# A nanobody against an insect UBX domain-containing protein

The target was a UBX domain-containing protein from the winged insects of the group Neoptera, and the sequence used may represent only one domain of it.

Target sequence: MWSFETGVAETPTYFSLLLRVELNFNQTLRQQQDQAYLESLRADQEKERRRCEERERREGEARQQREKELEEQYHREEIQRQKIEYQKRIPDEPPSDHPEAVQIVIKLPNGMRLERRFLQSHSLEAVFYYVFCHPASPDTFEIATNFPKRVLNCAPQEGSHIQSLKEAGLRCREVLFVYDLEA

Starting nanobody: QVQLVESGGGLVQAGGSLRLSCAASGLTIRYYNLGWFRQAPGKEREFVAAIYWNGRTKYADSVKGRFTISRDNSKNTQYLQMNSLKPEDTAVYYCAAVFAGNPRRPEQMSYWGQGTQVTVSS

Folding the sequences together gives this model.
């Protein structure tokens, strides 16, 4: 048994053990530092990815908004072009003493009241054109009587007969209501 | 000259799907309110779906949740995606367009297609 001189032999053994412990500690510390660096790098990469994703989202929203505004502009321009064309199709207002004159009161959705005379022989299209051309009228609407509500067939149609005011039962003085179909 | 041409109709089993297309020429659908209507034998033409110029949609109660109307302004074409089809959906389907008028009322439509037959077998 060598234990009585173990102090000399155990000194190399203790030195070898201490060296092994120190090497294990240094390797563990380097692994921890490498993991911390990699985690920091991954965090930076994730942060940059989130910035890129947010930028792309904002750019997509901006493009969609521009597209919507352009569609609205095209619609506005076409509405104005159609108002110019349809204005030509509104018959002249007849004299108040004309025997076939019908006074039409039109109530718009915003509460505005329009009044215009038409002939009983005029097509209901004339009333539609008059409403359509007015600046306060909605872009999409229907026109109806009240008590009871009766929707007038007055929109222009290809190949179809549109009733005259007389055929639609509009006489003397009538009140019509404009309903906004997009509200 | 304005022309609306439907396609995509045919025979399909109940529970199946069809996609109808309506290609327009002679008008720019971007400015129009658009609709689909259908007529079964012996019945009046009824409203199915509408899409307004601004993209807002309306559906008949009988098709709500099953049918989807859409439009592609760049192709000047509207579509009706019909899912979960039932025998009672059997009809001739018509596309139509109106400027400023009510796209849910057939009597207010300015232009009509010729129609396409959809038959749903049980």
């Amino acid at each position: 048994m060598w234990s009585f001189e173990t102090g000399v032999a155990e000194t190399p053994t203790y030195f070898s053990l201490l060296l092994r412990v120190e090497l294990n500690f240094n390797q563990t510390l380097r692994q921890q530092q490498d993991q911390a660096y990699l985690e920091s790098l991954r965090a930076d990469q994730e942060k940059e990815r989130r910035r890129c994703e947010e930028r792309e989202r904002r750019e997509g929203e901006a493009r969609q908004q521009r597209e919507k505004e352009l569609e609205e502009q095209y619609h506005r321009e076409e509405i104005q072009r159609q108002k110019i064309e349809y204005q030509k199709r509104i018959p002249d207002e007849p004299p108040s003493d004309h025997p076939e004159a019908v006074q039409i009161v039109i109530k718009l959705p915003n509460g505005m009241r329009l009044e215009r005379r038409f002939l009983q022989s005029h097509s209901l299209e004339a009333v539609f054109y008059y409403v359509f051309c007015h600046p306060a009228s909605p872009d999409t609407f229907e026109i109806a009587t009240n008590f009871p509500k009766r929707v007038l067939n007055c929109a222009p149609q290809e190949g179809s007969h549109i009733q005259s005011l007389k055929e639609a039962g509009l006489r003397c003085r009538e009140v019509l209501f404009v309903y906004d179909l997009e509200a | 000259q304005v022309q609306l041409v439907e396609s995509g109709g045919g025979l399909v089993q109940a529970g199946g799907s069809l996609r109808l297309s309506c290609a327009a020429s002679g008008l720019t659908i971007r400015y129009y309110n658009l609709g689909w209507f259908r007529q079964a034998p012996g019945k009046e033409r009824e409203f199915v779906a509408a899409i307004y110029w601004n993209g807002r949609t309306k559906y008949a109660d009988s098709v709500k949740g099953r049918f989807t109307i859409s439009r592609d302004n760049s192709k000047n074409t509207q579509y009706l995606q019909m899912n979960s089809l039932k025998p009672e959906d059997t009809a001739v389907y018509y596309c139509a367009a109106v400027f400023a008028g009510n796209p849910r009322r057939p009597e207010q439509m300015s232009y009509w297609g010729q129609g396409t037959q959809v038959t749903v077998s049980s």

The site comprised a helical stretch of the target from Glu71 to Gln82, the helical residues Phe128 and Phe132, a strand from Thr140 to Ile143, and loops around Val151 to Glu158 and Leu181 to Ala183. Numbering is sequential along each chain and follows no antibody scheme.

All structures and binding changes were predicted by a model, not measured. Each mutant was made from the best design so far, called the parent, and compared with it. Edited residues always belonged to the binder, and the residues they touched to the target.

(1) The first mutant changed Arg30 to Leu in CDR1, and Arg104 to Pro and Ser110 to Tyr in CDR3. Arg30 had formed a salt bridge with target Glu71 and lain against Tyr74, Arg104 had grazed Leu181, and Ser110 had hydrogen-bonded to the backbone of Pro156 and Glu158. With these edits in place, the binder was predicted to underperform the parent. No reliable pose emerged, and the three effects could not be separated.

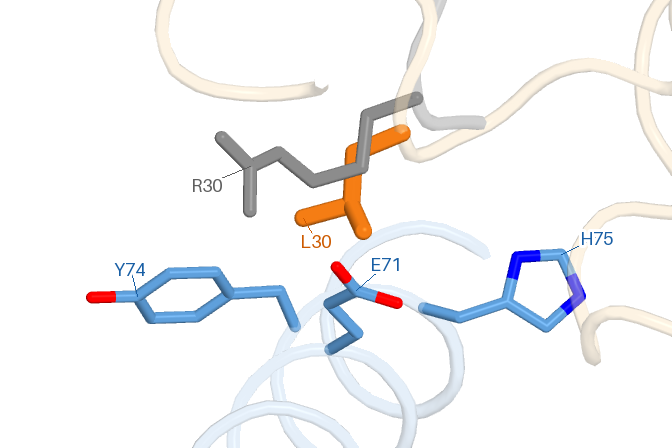
Arg30 to Leu near target Glu71, Tyr74 and His75, with the old side chain gray, the new one orange and target residues blue. Here and below, any dashes link polar atoms that lie close in one sampled model; the discussion ignores those that don't recur across predictions.

(2) The edit Arg30 to Ile, made alone, replaced the same partner of target Glu71 and Tyr74. After this edit, the computed affinity was lower. The binder could not be placed with confidence, but an uncharged, branched side chain probably served this acidic part of the helix less well than arginine.

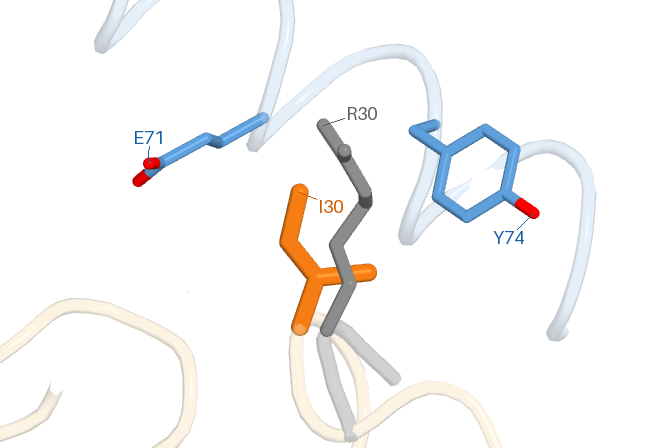
Arg30 to Ile beside target Glu71 and Tyr74.

(3) In CDR3, Phe99 to Ile was combined with Ala100 to Phe and Asn102 to Phe. Phe99 had rested on target Glu78, Ile79, Gln82 and Phe132. Ala100 had touched Phe132 and paired backbones with Phe141, while Asn102 had hydrogen-bonded to Glu142 and touched Leu181. This set ranked below the parent in predicted binding. Its pose was uncertain, though two new rings may have crowded the target strand.

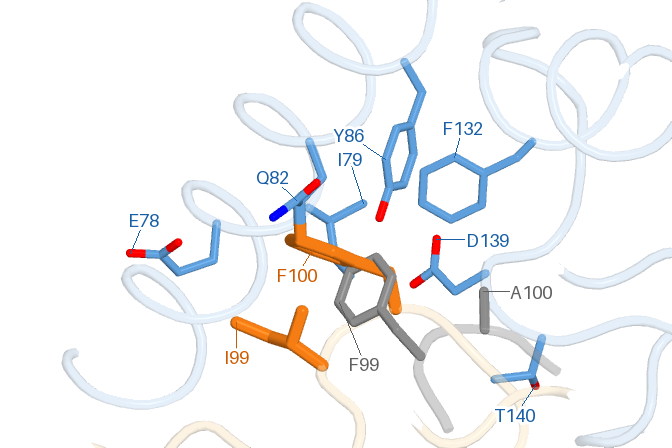
Ala100 to Phe and Phe99 to Ile near target Ile79, Gln82 and Phe132.

(4) The next edits were Tyr52 to Phe in CDR2 and Arg105 to Asn in CDR3. Tyr52 had contacted target Thr140 and Glu182, and Arg105 had touched Val151 and formed a salt bridge with Glu142. In this binder, the pair boosted predicted binding, and the mutant became the parent. Phe52 lay against Thr140 and Leu181, while Asn105 made only light contacts. Binder Glu107 and Gln108 gained hydrogen bonds to target Asn153 and Glu142, respectively, which may have outweighed the lost salt bridge.

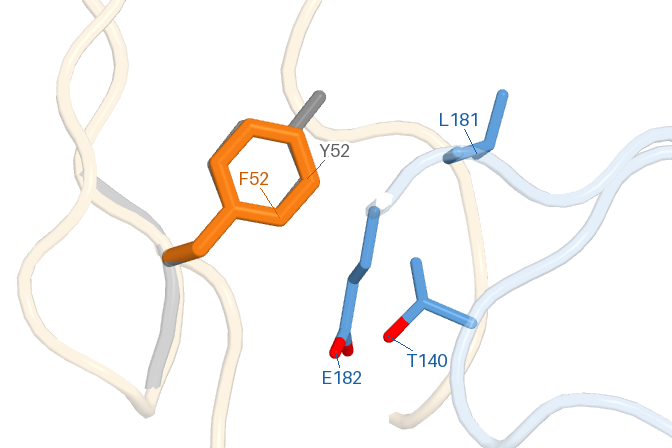
Tyr52 to Phe beside target Thr140, Leu181 and Glu182.

(5) This mutant changed Arg30 to Lys, Tyr31 to Trp and Asn54 to Asp. Arg30 had paired with target Glu71, Tyr31 had leaned on Tyr74 and Glu78, and Asn54 in CDR2 had brushed Glu182. With these edits, the binder was predicted to fall far short of the parent. There was no dependable pose. Lysine kept the charge but shortened the reach, tryptophan added bulk, and aspartate could have repelled Glu182, so any might have contributed.

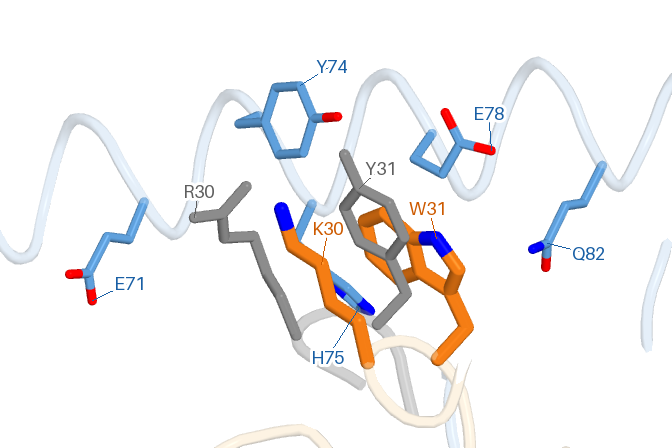
Tyr31 to Trp and Arg30 to Lys near target Glu71, Tyr74 and Glu78.

(6) Tyr31 to Phe and Phe99 to Leu altered two rings on the target helix, the first against Tyr74 and Glu78, the second against Glu78, Ile79, Gln82 and nearby Phe132. Afterward, the modelled affinity was lower. Phe31 added His75, Leu99 lost Glu78, and binder Gln108 lost its hydrogen bond to target Glu142. These shifts did not single out either edit.

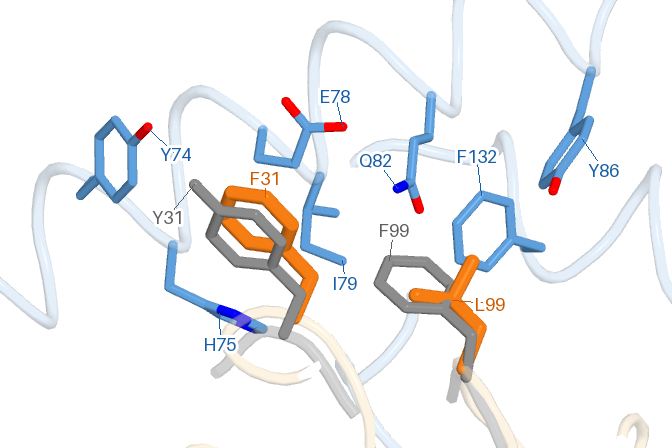
Phe99 to Leu and Tyr31 to Phe near target Tyr74, Glu78, Ile79 and Phe132.

(7) Tyr31 to Phe and Phe99 to Leu were repeated at those helix contacts, now with Ser110 to Ala, whose serine had bonded to the backbone of target Pro156 and Glu158. The set stood below the parent in the prediction. Ala110 kept the backbone bond to Glu158 but, lacking a hydroxyl, lost the one to Pro156. Binder Gln108 again lost its bond to Glu142, a possible cost shared with the previous mutant.

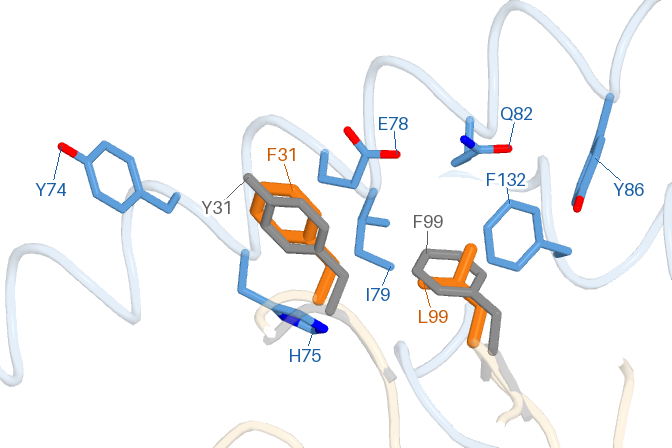
Phe99 to Leu and Tyr31 to Phe near target His75, Glu78, Gln82 and Phe132.

(8) Tyr31 to Phe was next combined with Val98 to Thr and Gln108 to Tyr, both in CDR3. Tyr31 had touched target Tyr74 and Glu78, Val98 had no lasting contact, and Gln108 had hydrogen-bonded to Glu142. In this binder, the edits greatly boosted predicted binding, and all three were carried forward. Phe31 kept its helix contacts, and Thr98 stayed off the target. Tyr108 settled against Phe128, Glu142, Val151 and Ala155 and hydrogen-bonded to the backbone of Ile143 and Leu152. A ring filling a largely nonpolar patch, anchored by its hydroxyl, was a plausible explanation, although that edit was not isolated.

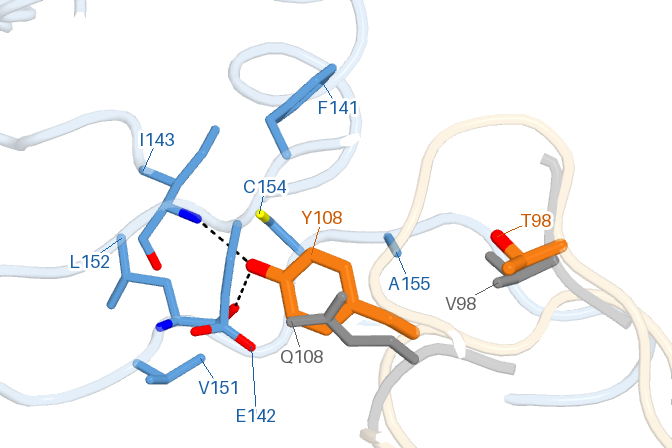
Gln108 to Tyr and Val98 to Thr, with target Glu142, Ile143, Val151 and Leu152.

(9) The edits Phe31 to Ser and Pro103 to Thr replaced the ring against target Tyr74 and Glu78 and a CDR3 proline that had skimmed Thr140. With both in place, the binder was predicted to underperform the parent by a wide margin. No trustworthy pose was found. Lost aromatic packing or a looser loop could have been responsible.

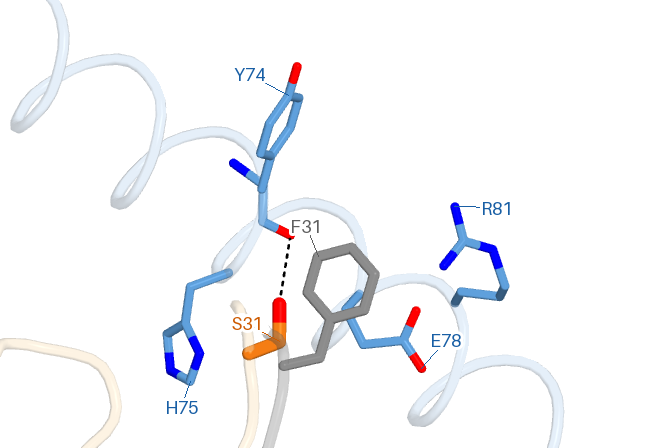
Phe31 to Ser near target Tyr74, His75 and Glu78.

(10) This mutant changed Phe52 to Leu, Asn102 to Ile and Tyr111 to Phe. Phe52 had touched target Thr140 and Glu182, Asn102 had bonded to Glu142, and Tyr111 in CDR3 had lain against Glu158. After these edits, the expected affinity was much lower. The pose was unresolved, but isoleucine's inability to supply the amide's hydrogen bond was one likely cost.

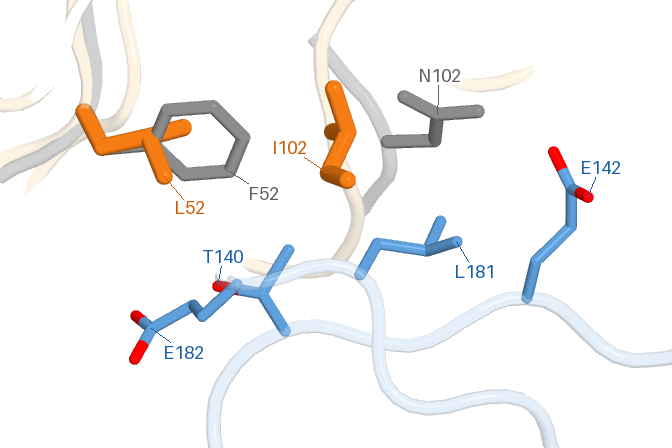
Asn102 to Ile and Phe52 to Leu, laid onto the parent's pose, near target Thr140, Glu142, Leu181 and Glu182.

(11) Phe31 to Tyr and Tyr108 to Gln restored two starting residues. Phe31 had touched target Tyr74 and Glu78, and Tyr108 had occupied the patch around Phe128 and Val151. The pair ranked far below the parent in computed binding. Tyr31 kept those helix contacts and added His75, whereas Gln108 touched only Ala155 and made neither backbone bond. This suggested that Tyr108 mattered most, and that the retained binder Thr98 could not sustain the earlier gain alone.

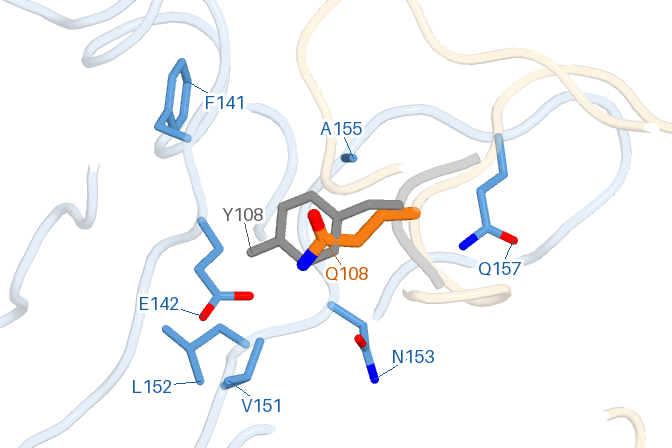
Tyr108 to Gln near target Glu142, Val151, Leu152 and Ala155.

(12) Arg56 to Ser shortened a CDR2 residue that had only just reached target Ala183. In this binder, the edit left predicted binding about the same, and the parent was kept. Serine made no steady contact, so the position appeared peripheral.

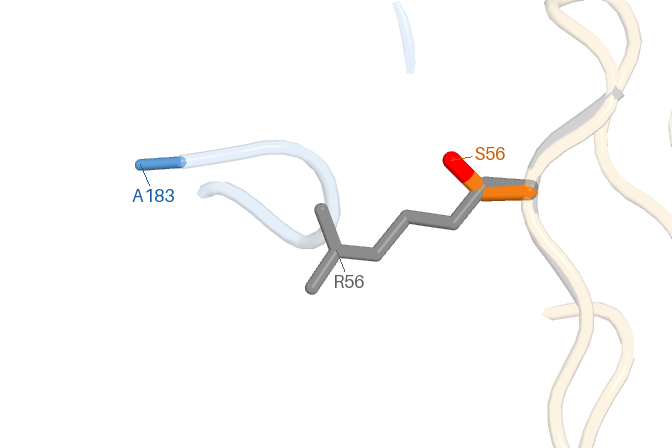
Arg56 to Ser near target Ala183.

(13) Trp53 to Thr in CDR2 came with Gly101 to Val in CDR3. Trp53 had pressed against target Glu72, His75 and Glu182, hydrogen-bonding to the last, and Gly101 had lightly touched Phe128, Thr140 and Phe141. With these edits, the binder was predicted to fare far worse than the parent. No firm pose resulted. Threonine was probably too small to span tryptophan's contacts, and valine may not have fitted beside the strand.

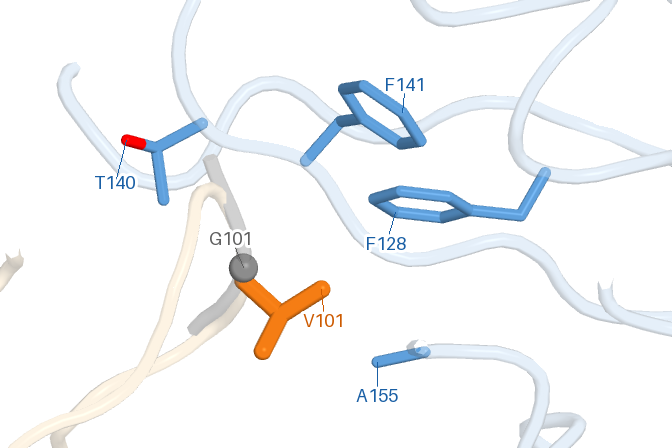
Gly101 to Val near target Phe128, Thr140 and Phe141.

(14) The edits were Phe31 to Arg, Arg56 to Trp and Tyr111 to Lys. Phe31 had rested on target Tyr74 and Glu78, Arg56 had grazed Ala183, and Tyr111 had touched Glu158. Afterward, the computed affinity was far lower. No reliable pose explained the loss, but positive charges near the glutamates did not appear to compensate for the removed rings.

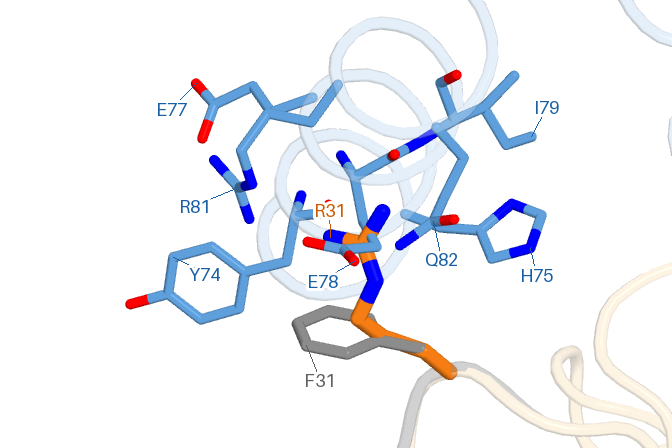
Phe31 to Arg, laid onto the parent's pose, near target Tyr74, His75 and Glu78.

(15) This mutant changed Phe52 to Met, Lys58 to Arg and Ala100 to Met. Phe52 had contacted target Thr140 and Glu182, Lys58 in CDR2 had no steady partner, and Ala100 had touched Phe132 and bonded to the Phe141 backbone. The set placed far behind the parent in predicted binding. Met52 only brushed Glu182, Arg58 grazed Leu181, and Met100 kept alanine's contacts while adding Asp139. Weaker packing at 52 or extra bulk at 100 may have been costly.

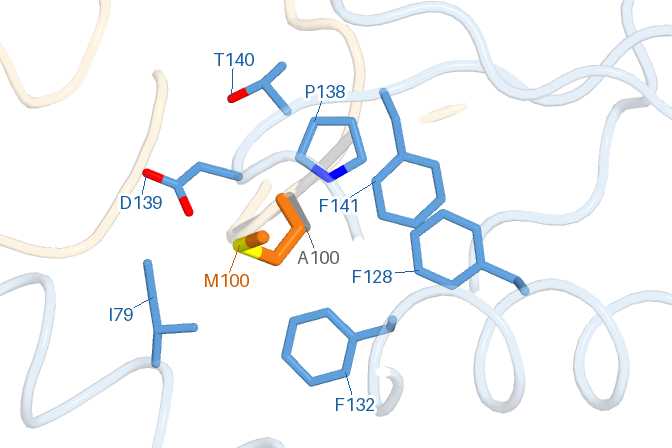
Ala100 to Met near target Phe132, Asp139 and Phe141.

(16) Asn102 to Gly removed a side chain that had hydrogen-bonded to target Glu142 and rested on Leu181. In this binder, the edit sharply reduced modelled binding. Glycine made only glancing contacts with Thr140, Phe141 and Leu181. The loss probably reflected the missing bond and packing, perhaps with added loop flexibility.

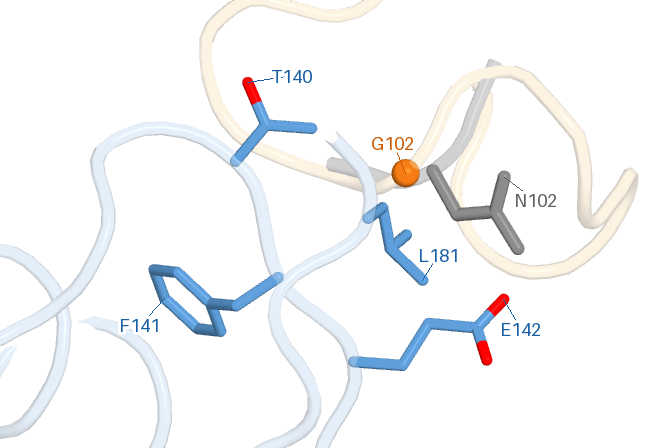
Asn102 to Gly near target Thr140, Phe141, Glu142 and Leu181.

(17) Phe99 to Leu, now alone, replaced the ring against target Glu78, Ile79, Gln82 and Phe132. With this edit in place, the binder was predicted to outperform the parent, which it replaced. Leu99 kept all those contacts except Glu78, and binder Asn102 gained packing against target Glu142. The smaller side chain may have let CDR3 settle closer to the strand. Because the edit had also appeared in mutants 6 and 7, its value seemed to depend on the surrounding sequence.

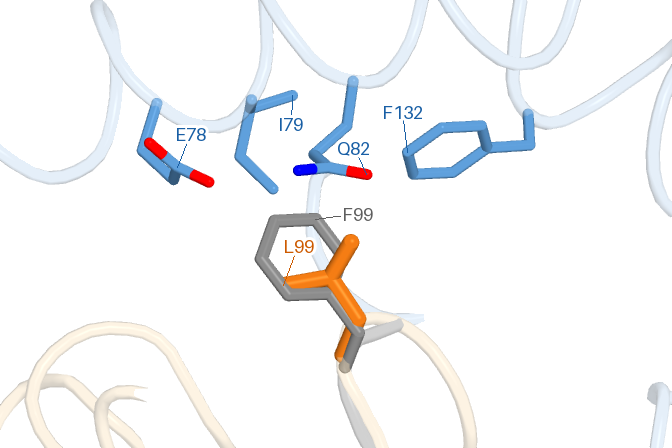
Phe99 to Leu near target Glu78, Ile79, Gln82 and Phe132.

Mutant 17 was the best design, with a confidently modelled interface and predicted binding far better than at the start. It carried Tyr31 to Phe, Tyr52 to Phe, Val98 to Thr, Phe99 to Leu, Arg105 to Asn and Gln108 to Tyr.

Final sequence: QVQLVESGGGLVQAGGSLRLSCAASGLTIRFYNLGWFRQAPGKEREFVAAIFWNGRTKYADSVKGRFTISRDNSKNTQYLQMNSLKPEDTAVYYCAATLAGNPRNPEYMSYWGQGTQVTVSS

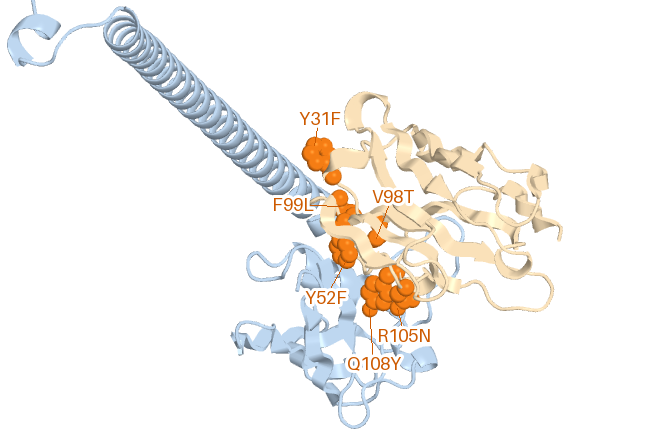
The final complex, with the target pale blue, the binder pale orange and the side chains that differ from the start as orange spheres.

The predictions favored a binder whose CDR3 combined close packing with hydrogen bonds to the target's strand and adjoining loop. This meant tyrosine at 108 against target Phe128 and Val151, asparagine at 102 for Glu142, a small residue at 100 pairing with the Phe141 backbone and, in that setting, leucine at 99 against Ile79 and Phe132. In the other loops they favored arginine at 30 for target Glu71, an aromatic ring at 31 against Tyr74, and phenylalanine and tryptophan at 52 and 53 near Glu182. Binder position 56 tolerated serine.

Single edits argued against giving up the salt bridge at 30 or the amide at 102. Less certainly, since the edits came in groups, the predictions disfavored bulk at 100 and 101, tryptophan at 31, and removal of the rings at 31, 52, 53 and 108.